# Side-chain swaps in a nanobody against TsaB

The target is bacterial TsaB, the dimerization subunit of the tRNA (adenosine(37)-N6)-threonylcarbamoyltransferase complex. The site is a mostly helical surface where hydrophobic side chains lie among charged and polar ones.

Target sequence: MKLYIDTSDGKKIIVGVDDEKFETEARKEKSQKLLPFIDELLKKQGKKIKDITEIEVNTGPGSYTGLRVGVSVANAIGWALDIPVNGKDIKKGDTVEIKYET

Starting nanobody (VHH, 122 residues): EVQLLESGGGEVQPGGSLRLSCAASGFTVSDYGMSWYRQAPGKQREWVSTIFTDDLALYAESVKGRFTISRDNAKNTLYLQMSSLRAEDTAVYYCAKANDNNEDRPWDFSSWGQGTLVTVKP

Predicted structure:
């Protein structure tokens, strides 16, 4: 199962599960809302965080504070499950970085 | 009905250790994902760690390798074992219960208790 995370917009969180995307409003509380939102979406589909096999996370451009939340969570899941994040092997030290400018 | 009571904070030297506790009532800790958050003075709250119902544990990069989240189902209590503490770990620490998909039950930390203060001396 593929997880997509986009916290680049300062007003919302977007989470994708395979080919389907969901969003929720989150102006200042992304760090408090992101993991609960992911977990809730997976539970509704009868799935768990450990069923994730790959992660794609938006690294920018966008809100720096929002991007840090999304990238931090993506790297944490990638490390815990030993799965790629943006095609990188997190356990070999290849962490995803925020791209501030493009 | 749902109550979370944080304790175990205090003042420590750099390199020291503390164990935080979160006593839960009104629900069974093992039935939900549980999290720790922290807030330093003048900063936004930040996620620290989460443990899921299948015991998968996640950690923020800044605490990975130093903090361990766990729970004791017999005591209905969540723990955060902190070691190798640094000045930047100084914050009020809050525990949180995962959302049960009820829009009327906010995730707002101000609703879940006062937190417990951890101070690491410079």
């Amino acid at each position: 199962m593929k997880l997509y995370i986009d916290t680049s917009d300062g007003k919302k969180i977007i989470v994708g599960v395979d080919d389907e995307k969901f969003e929720t409003e989150a102006r200042k509380e992304k760090s408090q809302k992101l993991l609960p939102f992911i977990d809730e979406l997976l539970k509704k589909q009868g799935k768990k965080i450990k069923d994730i096999t790959e992660i794609e996370v938006n690294t920018g451009p966008g809100s720096y504070t929002g991007l840090r939340v999304g990238v931090s969570v993506a790297n944490a899941i990638g490390w815990a499950l030993d799965i790629p994040v943006n095609g990188k092997d997190i356990k070999k030290g290849d962490t995803v970085e925020i791209k501030y400018e493009t | 009905e749902v109550q979370l009571l944080e304790s175990g904070g205090g003042e420590v030297q750099p390199g020291g250790s503390l164990r935080l506790s979160c006593a839960a009532s009104g629900f069974t800790v093992s039935d939900y994902g549980m999290s720790w958050y922290r807030q330093a003075p003048g900063k936004q709250r930040e996620w620290v760690s989460t443990i899921f119902t299948d015991d998968l544990a996640l950690y923020a990069e800044s605490v990975k390798g130093r903090f361990t989240i766990s729970r004791d189902n017999a005591k209905n209590t969540l723990y955060l074992q902190m070691s190798s503490l640094r000045a930047e770990d100084t914050a009020v620490y809050y525990c949180a219960k995962a959302n049960d998909n009820n829009e009327d039950r906010p995730w707002d930390f101000s609703s879940w208790g006062q937190g417990t203060l951890v101070t690491v001396k410079p």

All structures here are predictions, and every outcome is computed from the modelled interface rather than measured. Each mutant is compared with the parent, the best design at that point. Swaps are always in the nanobody, and numbering is sequential along each chain.

## Leu56 to methionine

With methionine in place of Leu56 in CDR2, predicted binding is much weaker. The parent's leucine rests against target Ile49, Lys50 and Leu81, while the mutant cannot be placed reliably. This patch may prefer a compact, branched side chain to a flexible one.

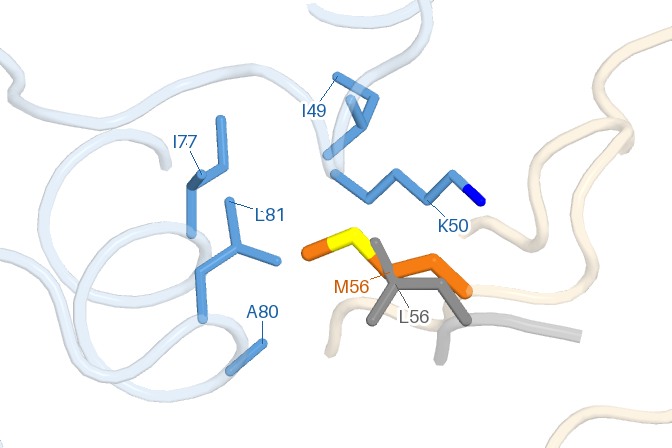
Methionine in place of Leu56 near target Ile49, Lys50 and Leu81, with the old side chain gray, the new one orange and target residues blue. Only one of the repeated predictions is pictured each time, with dashes for its possible hydrogen bonds; a bond that most other predictions lack is treated as absent in the text.

## Asn101 to proline, Phe109 to methionine

Proline in place of Asn101 and methionine in place of Phe109, both in CDR3, are together predicted to be strongly deleterious. In the parent, Asn101 grazes target Glu40 and Phe109 lies against target Gln32. The mutant has no dependable binding mode, and either a constrained loop or the lost ring could be responsible.

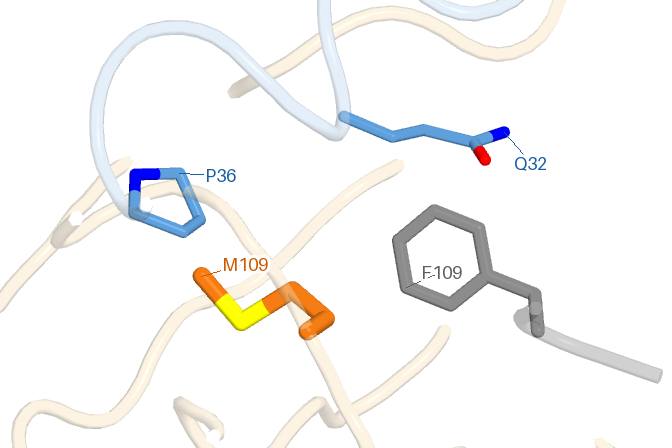
Methionine in place of Phe109, overlaid on the parent's pose beside target Gln32 and Pro36.

## Phe52 to lysine

The mutant with lysine in place of Phe52 is predicted to bind far worse. This CDR2 ring contacts target Asp39 and Ile49, and no convincing complex emerges without it. Lysine could in principle pair with the aspartate, but probably covers the isoleucine poorly.

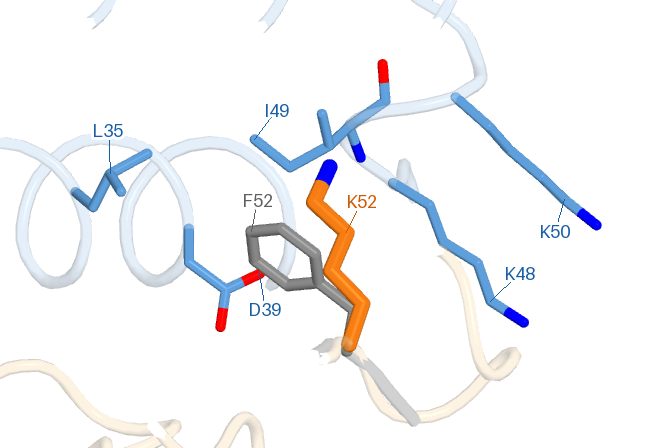
Lysine in place of Phe52, superimposed on the parent's pose near target Leu35, Asp39 and Ile49.

## Gly33 to leucine

Leucine in place of Gly33 in CDR1 makes predicted binding much stronger. Glycine has no consistent contact, whereas leucine reaches target Asp39. The nanobody's Thr50, Asp108 and Phe109 also pick up target Leu35, Lys33 and Pro36, respectively, although framework Tyr37 and Arg45 each lose a hydrogen bond to the target backbone. Leucine plausibly fills a gap and reseats the loops. This mutant becomes the parent.

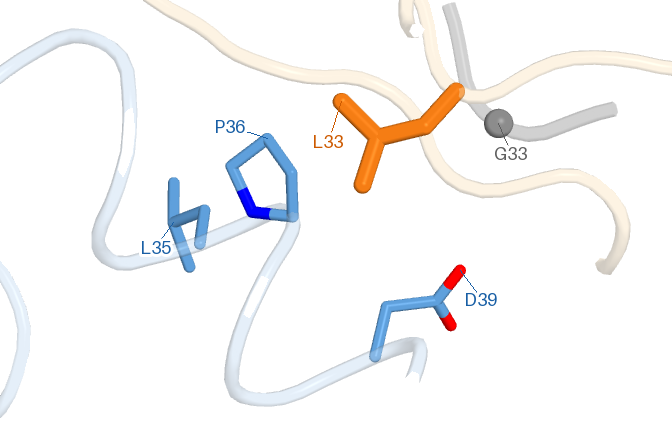
Leucine in place of Gly33, with target Leu35, Pro36 and Asp39.

## Thr50 to asparagine

Asparagine in place of Thr50 in CDR2 is far inferior by the score. Both residues touch target Leu35, but the nanobody's Leu58 loses its own contact with that leucine. A polar amide is probably a poorer neighbor for this hydrophobic spot than threonine, which offers a methyl group.

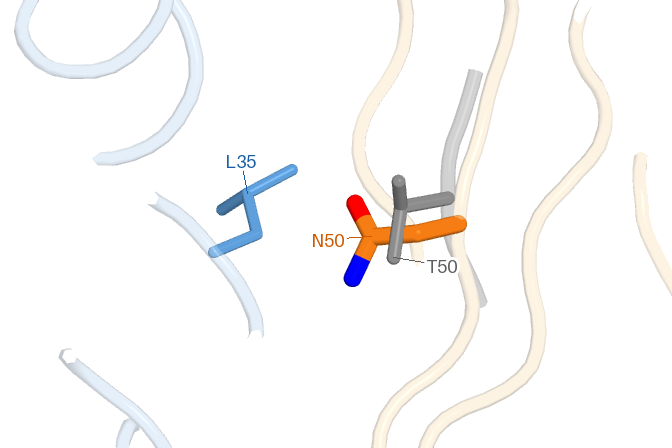
Asparagine in place of Thr50 beside target Leu35.

## Leu58 to phenylalanine, Pro106 to tyrosine

Predicted binding is much weaker with phenylalanine in place of Leu58 in CDR2 and tyrosine in place of Pro106 in CDR3. Position 58 keeps target Ala76 and Ile77 but trades Leu35 for Ile49 and Ala80, and the nanobody's Asp54 leaves target Lys50. Tyr106 only skims target Thr24 and Glu25, where proline had no regular partner. Crowding at 58 or a reshaped CDR3 could each explain the drop.

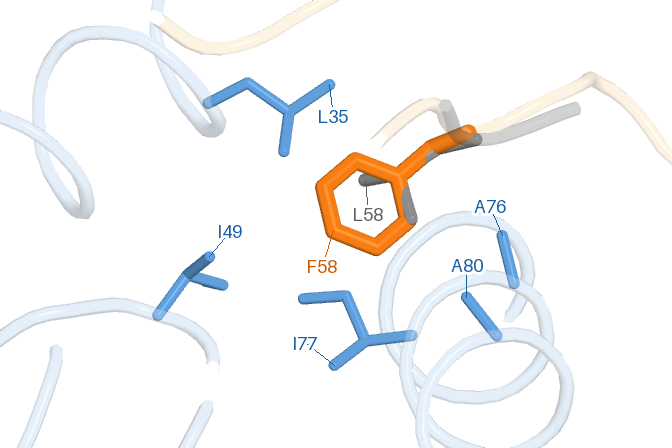
Phenylalanine in place of Leu58 among target Leu35, Ile49, Ala76, Ile77 and Ala80.

## Asp54 to tryptophan

Tryptophan in place of Asp54 in CDR2 is predicted to be highly deleterious. The small, acidic aspartate sits against positively charged target Lys50. The swap removes that charge match and adds bulk, which may be why the mutant finds no reliable placement.

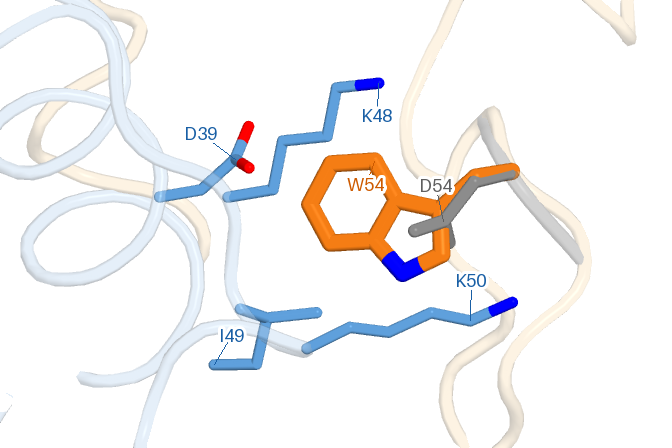
Tryptophan in place of Asp54, laid onto the parent's pose near target Lys48, Ile49 and Lys50.

## Ala57 to tryptophan, Asn101 to glutamine

With tryptophan in place of Ala57 in CDR2 and glutamine in place of Asn101, the nanobody is predicted to bind far worse. The original residues only brush target Ala80 and Lys43, respectively, so lost contacts hardly explain why the complex becomes uncertain. There may be no room for an indole at 57, but that swap is not isolated.

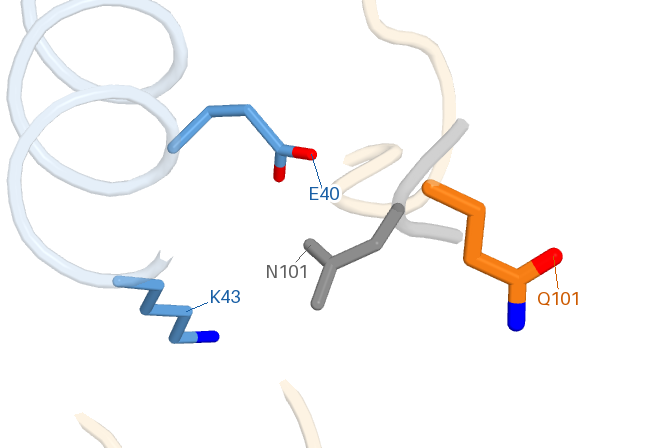
Glutamine in place of Asn101, with target Glu40 and Lys43.

## Asn101 to tryptophan

Tryptophan in place of Asn101 is predicted to be beneficial. A glancing contact with target Lys43 gives way to packing against target Phe37 and Glu40, presumably because the broad indole reaches surface that asparagine cannot. The nanobody's Asp54 gains a hydrogen bond from its backbone to target Lys50, and its Phe109 takes over from Asp108 at target Lys33. The swap is carried forward.

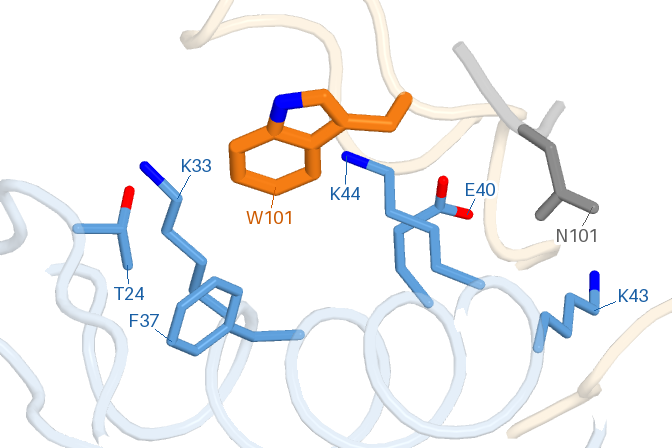
Tryptophan in place of Asn101 near target Lys33, Phe37, Glu40 and Lys43.

## Asp54 to lysine, Ala57 to phenylalanine

Lysine in place of Asp54, combined with phenylalanine in place of Ala57, is far inferior by the score. The parent's Asp54 engages target Lys50 and its Ala57 just reaches target Ala80, while the mutant yields no trustworthy complex. Repulsion between lysines and excess bulk at 57 are both plausible causes.

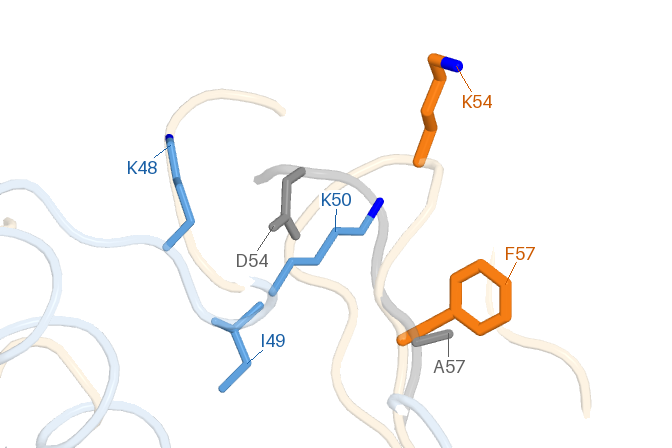
Lysine in place of Asp54 and phenylalanine in place of Ala57, overlaid on the parent's pose by target Lys48, Ile49 and Lys50.

## Asp54 to tyrosine

Predicted binding is weaker with tyrosine in place of Asp54. Tyrosine leans on target Lys48 and hydrogen-bonds to the backbone of target Ile49, but gives up Lys50. The nanobody's Leu56 also loses target Lys50 and Ala80, and its Trp101 loses target Phe37. Accommodating the ring seems to cost more than its new contacts return.

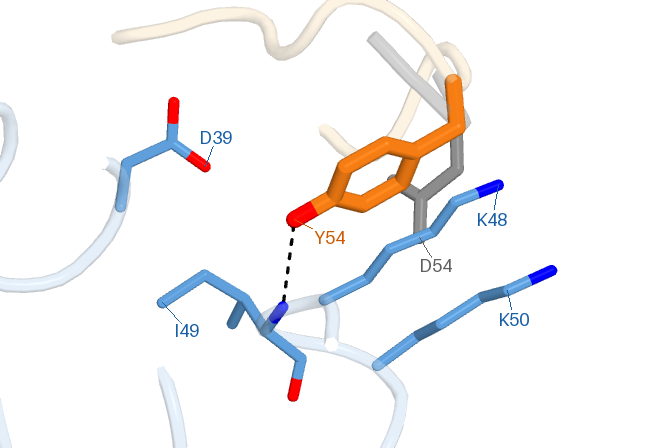
Tyrosine in place of Asp54, with target Asp39, Lys48, Ile49 and Lys50.

## Leu56 to isoleucine, Ser110 to phenylalanine

The mutant with isoleucine in place of Leu56 and phenylalanine in place of Ser110 is predicted to bind better. Ile56 holds target Ile49, Lys50 and Leu81 while releasing Ala80. In CDR3, Phe110 covers target Gln32 and Pro36, which serine scarcely reached. The nanobody's Asp54 adds target Lys48, and its hydrogen bond with target Lys50 now uses the lysine's backbone instead of its own. The added ring is a plausible source of the gain, but neither swap is tested alone. Both pass into the new parent.

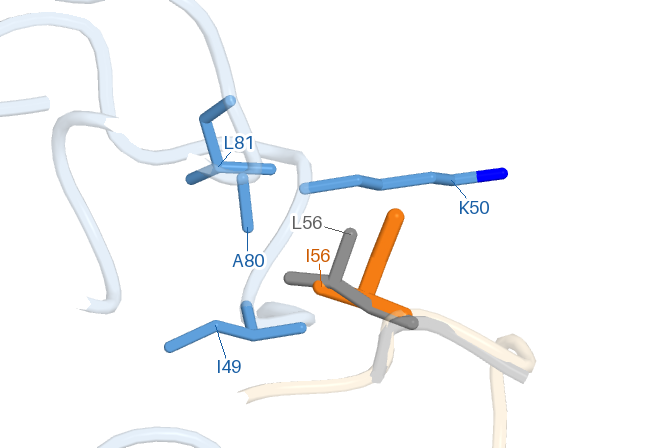
Isoleucine in place of Leu56 beside target Ile49, Lys50, Ala80 and Leu81.

## Tyr59 to phenylalanine

Phenylalanine in place of Tyr59 in CDR2 is predicted to be neutral. Either ring makes only marginal contact with target Ala76, suggesting that the hydroxyl adds little to the interface. The parent keeps tyrosine.

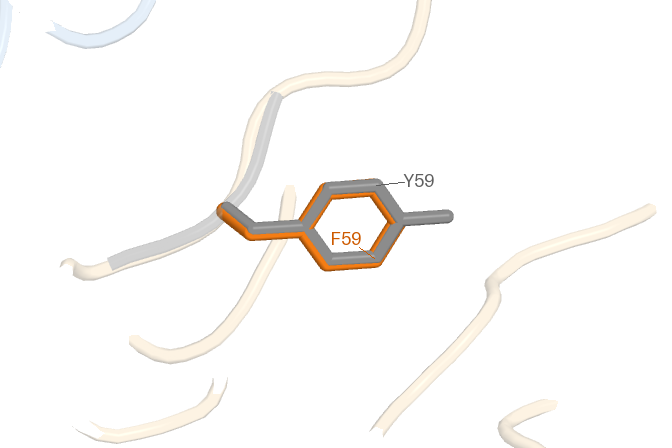
Phenylalanine in place of Tyr59, with no target residue close enough to draw.

## Trp101 to glycine, Phe109 to valine

Glycine in place of Trp101, together with valine in place of Phe109, leaves predicted binding about the same. Tryptophan's contacts with target Lys33, Phe37 and Glu40 shrink to a light touch on Glu40. Valine retains target Lys33 and Pro36 but loses Glu29 and Gln32. The contacts do not explain why this costs so little. The parent is unchanged.

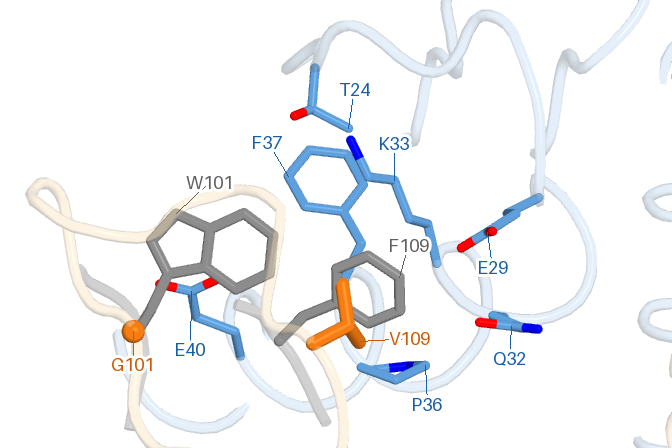
Glycine in place of Trp101 and valine in place of Phe109, near target Gln32, Lys33, Pro36, Phe37 and Glu40.

## Phe52 to leucine, Tyr59 to phenylalanine

Pairing leucine in place of Phe52 with phenylalanine in place of Tyr59 is predicted to be severely deleterious. The parent's Phe52 spans target Leu35, Asp39 and Ile49, and the mutant has no well-defined binding mode. Because the swap at 59 is neutral alone, the loss of the ring at 52 is the likely cause.

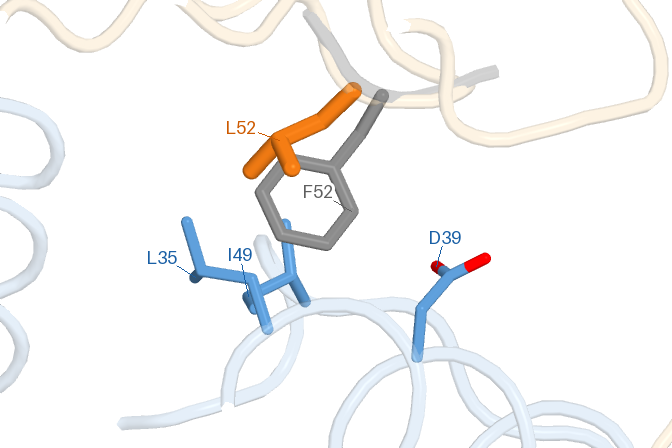
Leucine in place of Phe52, with target Leu35, Asp39 and Ile49.

## Asp54 to glutamate, Phe109 to methionine

With glutamate in place of Asp54 and methionine in place of Phe109, the mutant is inferior by the score. Glutamate hydrogen-bonds to the target backbone at Ile49 and Lys50, but its packing shifts from Lys48 and Lys50 to Ile49. Methionine keeps target Lys33 and Pro36 and drops Glu29 and Gln32. The nanobody's Ile56 loses target Lys50, while its Tyr37 gains packing with target Ser31. Valine at 109 sheds the same contacts in a neutral mutant, which casts some suspicion on the longer acid at 54.

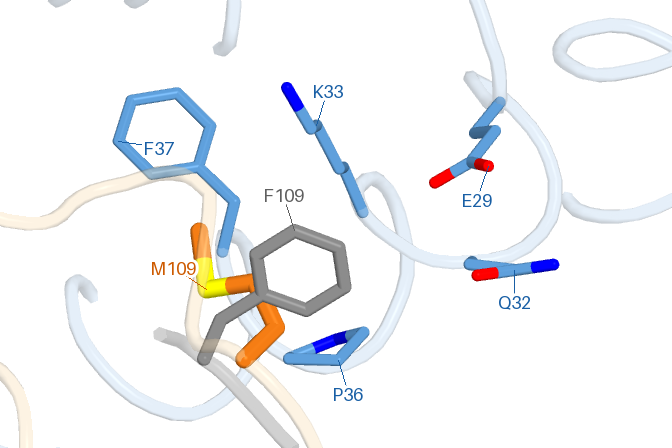
Methionine in place of Phe109 among target Glu29, Gln32, Lys33 and Pro36.

## Phe52 to leucine, Phe110 to tryptophan

Leucine in place of Phe52 plus tryptophan in place of Phe110 gives much weaker predicted binding. Trp110 preserves the contacts with target Gln32 and Pro36 and adds a hydrogen bond to the Gln32 backbone. Leu52, however, retains only target Ile49. Nearby, the nanobody's Asp54 loses its hydrogen bond and its Ile56 loses target Ile49. The damage again appears to center on position 52, although a cost from tryptophan cannot be excluded.

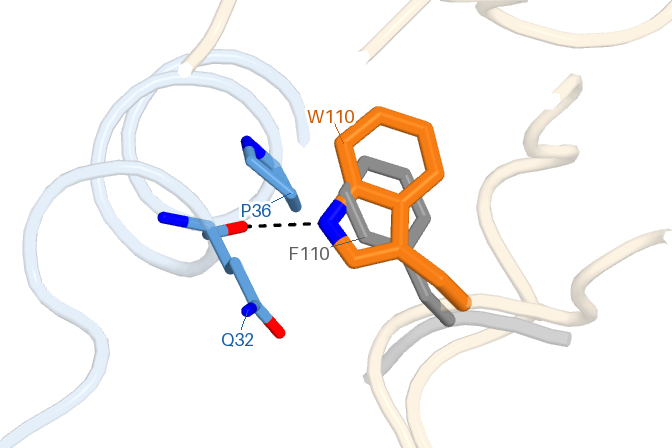
Tryptophan in place of Phe110 beside target Gln32 and Pro36.

## Asp54 to threonine

The nanobody with threonine in place of Asp54 is predicted to bind far worse. Threonine still meets target Lys48, but neither rests on target Lys50 nor bonds to its backbone. The nanobody's Ile56 loses that lysine too. Aspartate's charge and shape may help hold this part of CDR2 in position.

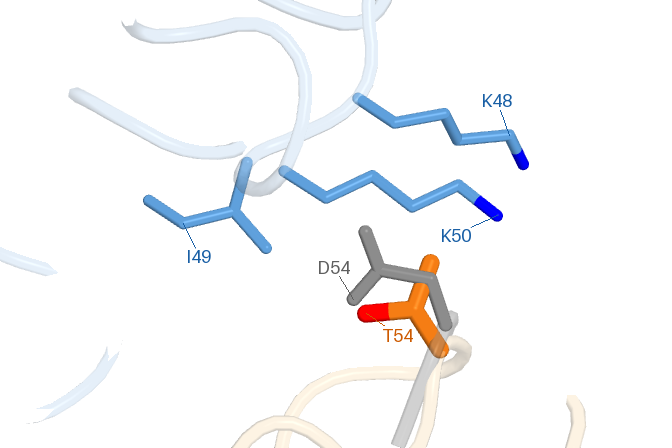
Threonine in place of Asp54, with target Lys48, Ile49 and Lys50.

## Ile56 to arginine

By the score, arginine in place of Ile56 is far inferior. Isoleucine nestles against target Ile49, Lys50 and Leu81, whereas the mutant's placement is uncertain. A long, positive side chain probably suits neither the hydrophobic pair nor the lysine.

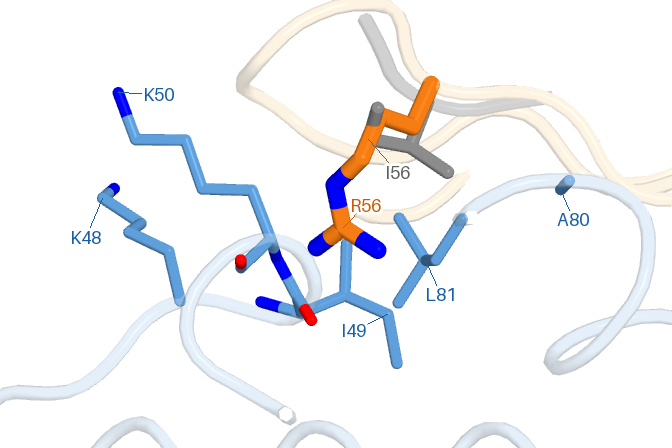
Arginine in place of Ile56, superimposed on the parent's pose near target Ile49, Lys50 and Leu81.

## The final design and what the target wants

The best design overall carries leucine in place of Gly33, isoleucine in place of Leu56, tryptophan in place of Asn101 and phenylalanine in place of Ser110. It is predicted to bind far better than the start, with a confidently modelled interface.

Final sequence: EVQLLESGGGEVQPGGSLRLSCAASGFTVSDYLMSWYRQAPGKQREWVSTIFTDDIALYAESVKGRFTISRDNAKNTLYLQMSSLRAEDTAVYYCAKANDWNEDRPWDFFSWGQGTLVTVKP

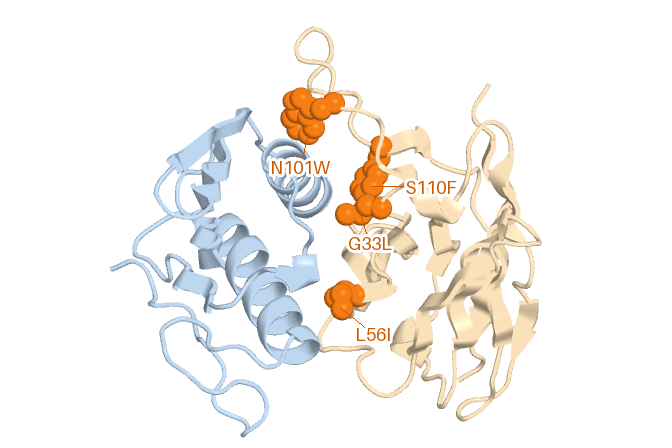
The whole final complex, with the target pale blue, the nanobody pale orange and side chains that differ from the start as orange spheres.

The predictions favor a closely fitted CDR2 across target Leu35, Ile49 and their neighbors. That means threonine at 50, an aromatic ring at 52 and a branched aliphatic side chain at 56. Leucine is the safer choice at 58, though it is only tested in a pair. Beside target Lys48 and Lys50, a short acid at 54 outranks every mutant that replaces it.

In CDR1, the predictions strongly favor leucine over glycine at 33, next to target Leu35 and Asp39. In CDR3 they favor hydrophobic cover along the target helix from Gln32 to Glu40, supplied by Trp101, Phe109 and Phe110. This side looks more forgiving, since 101 and 109 can shrink together with little change. Framework Tyr37, Trp47, Lys64 and Trp112 also meet the target but are not varied.

The swaps to avoid, on these predictions, are positive charge at 52 or 56, methionine at 56, an amide at 50, a bulky ring at 54 and loss of the ring at 52. Large aromatics at 57 and 58 are also suspect, although that evidence comes only from double mutants.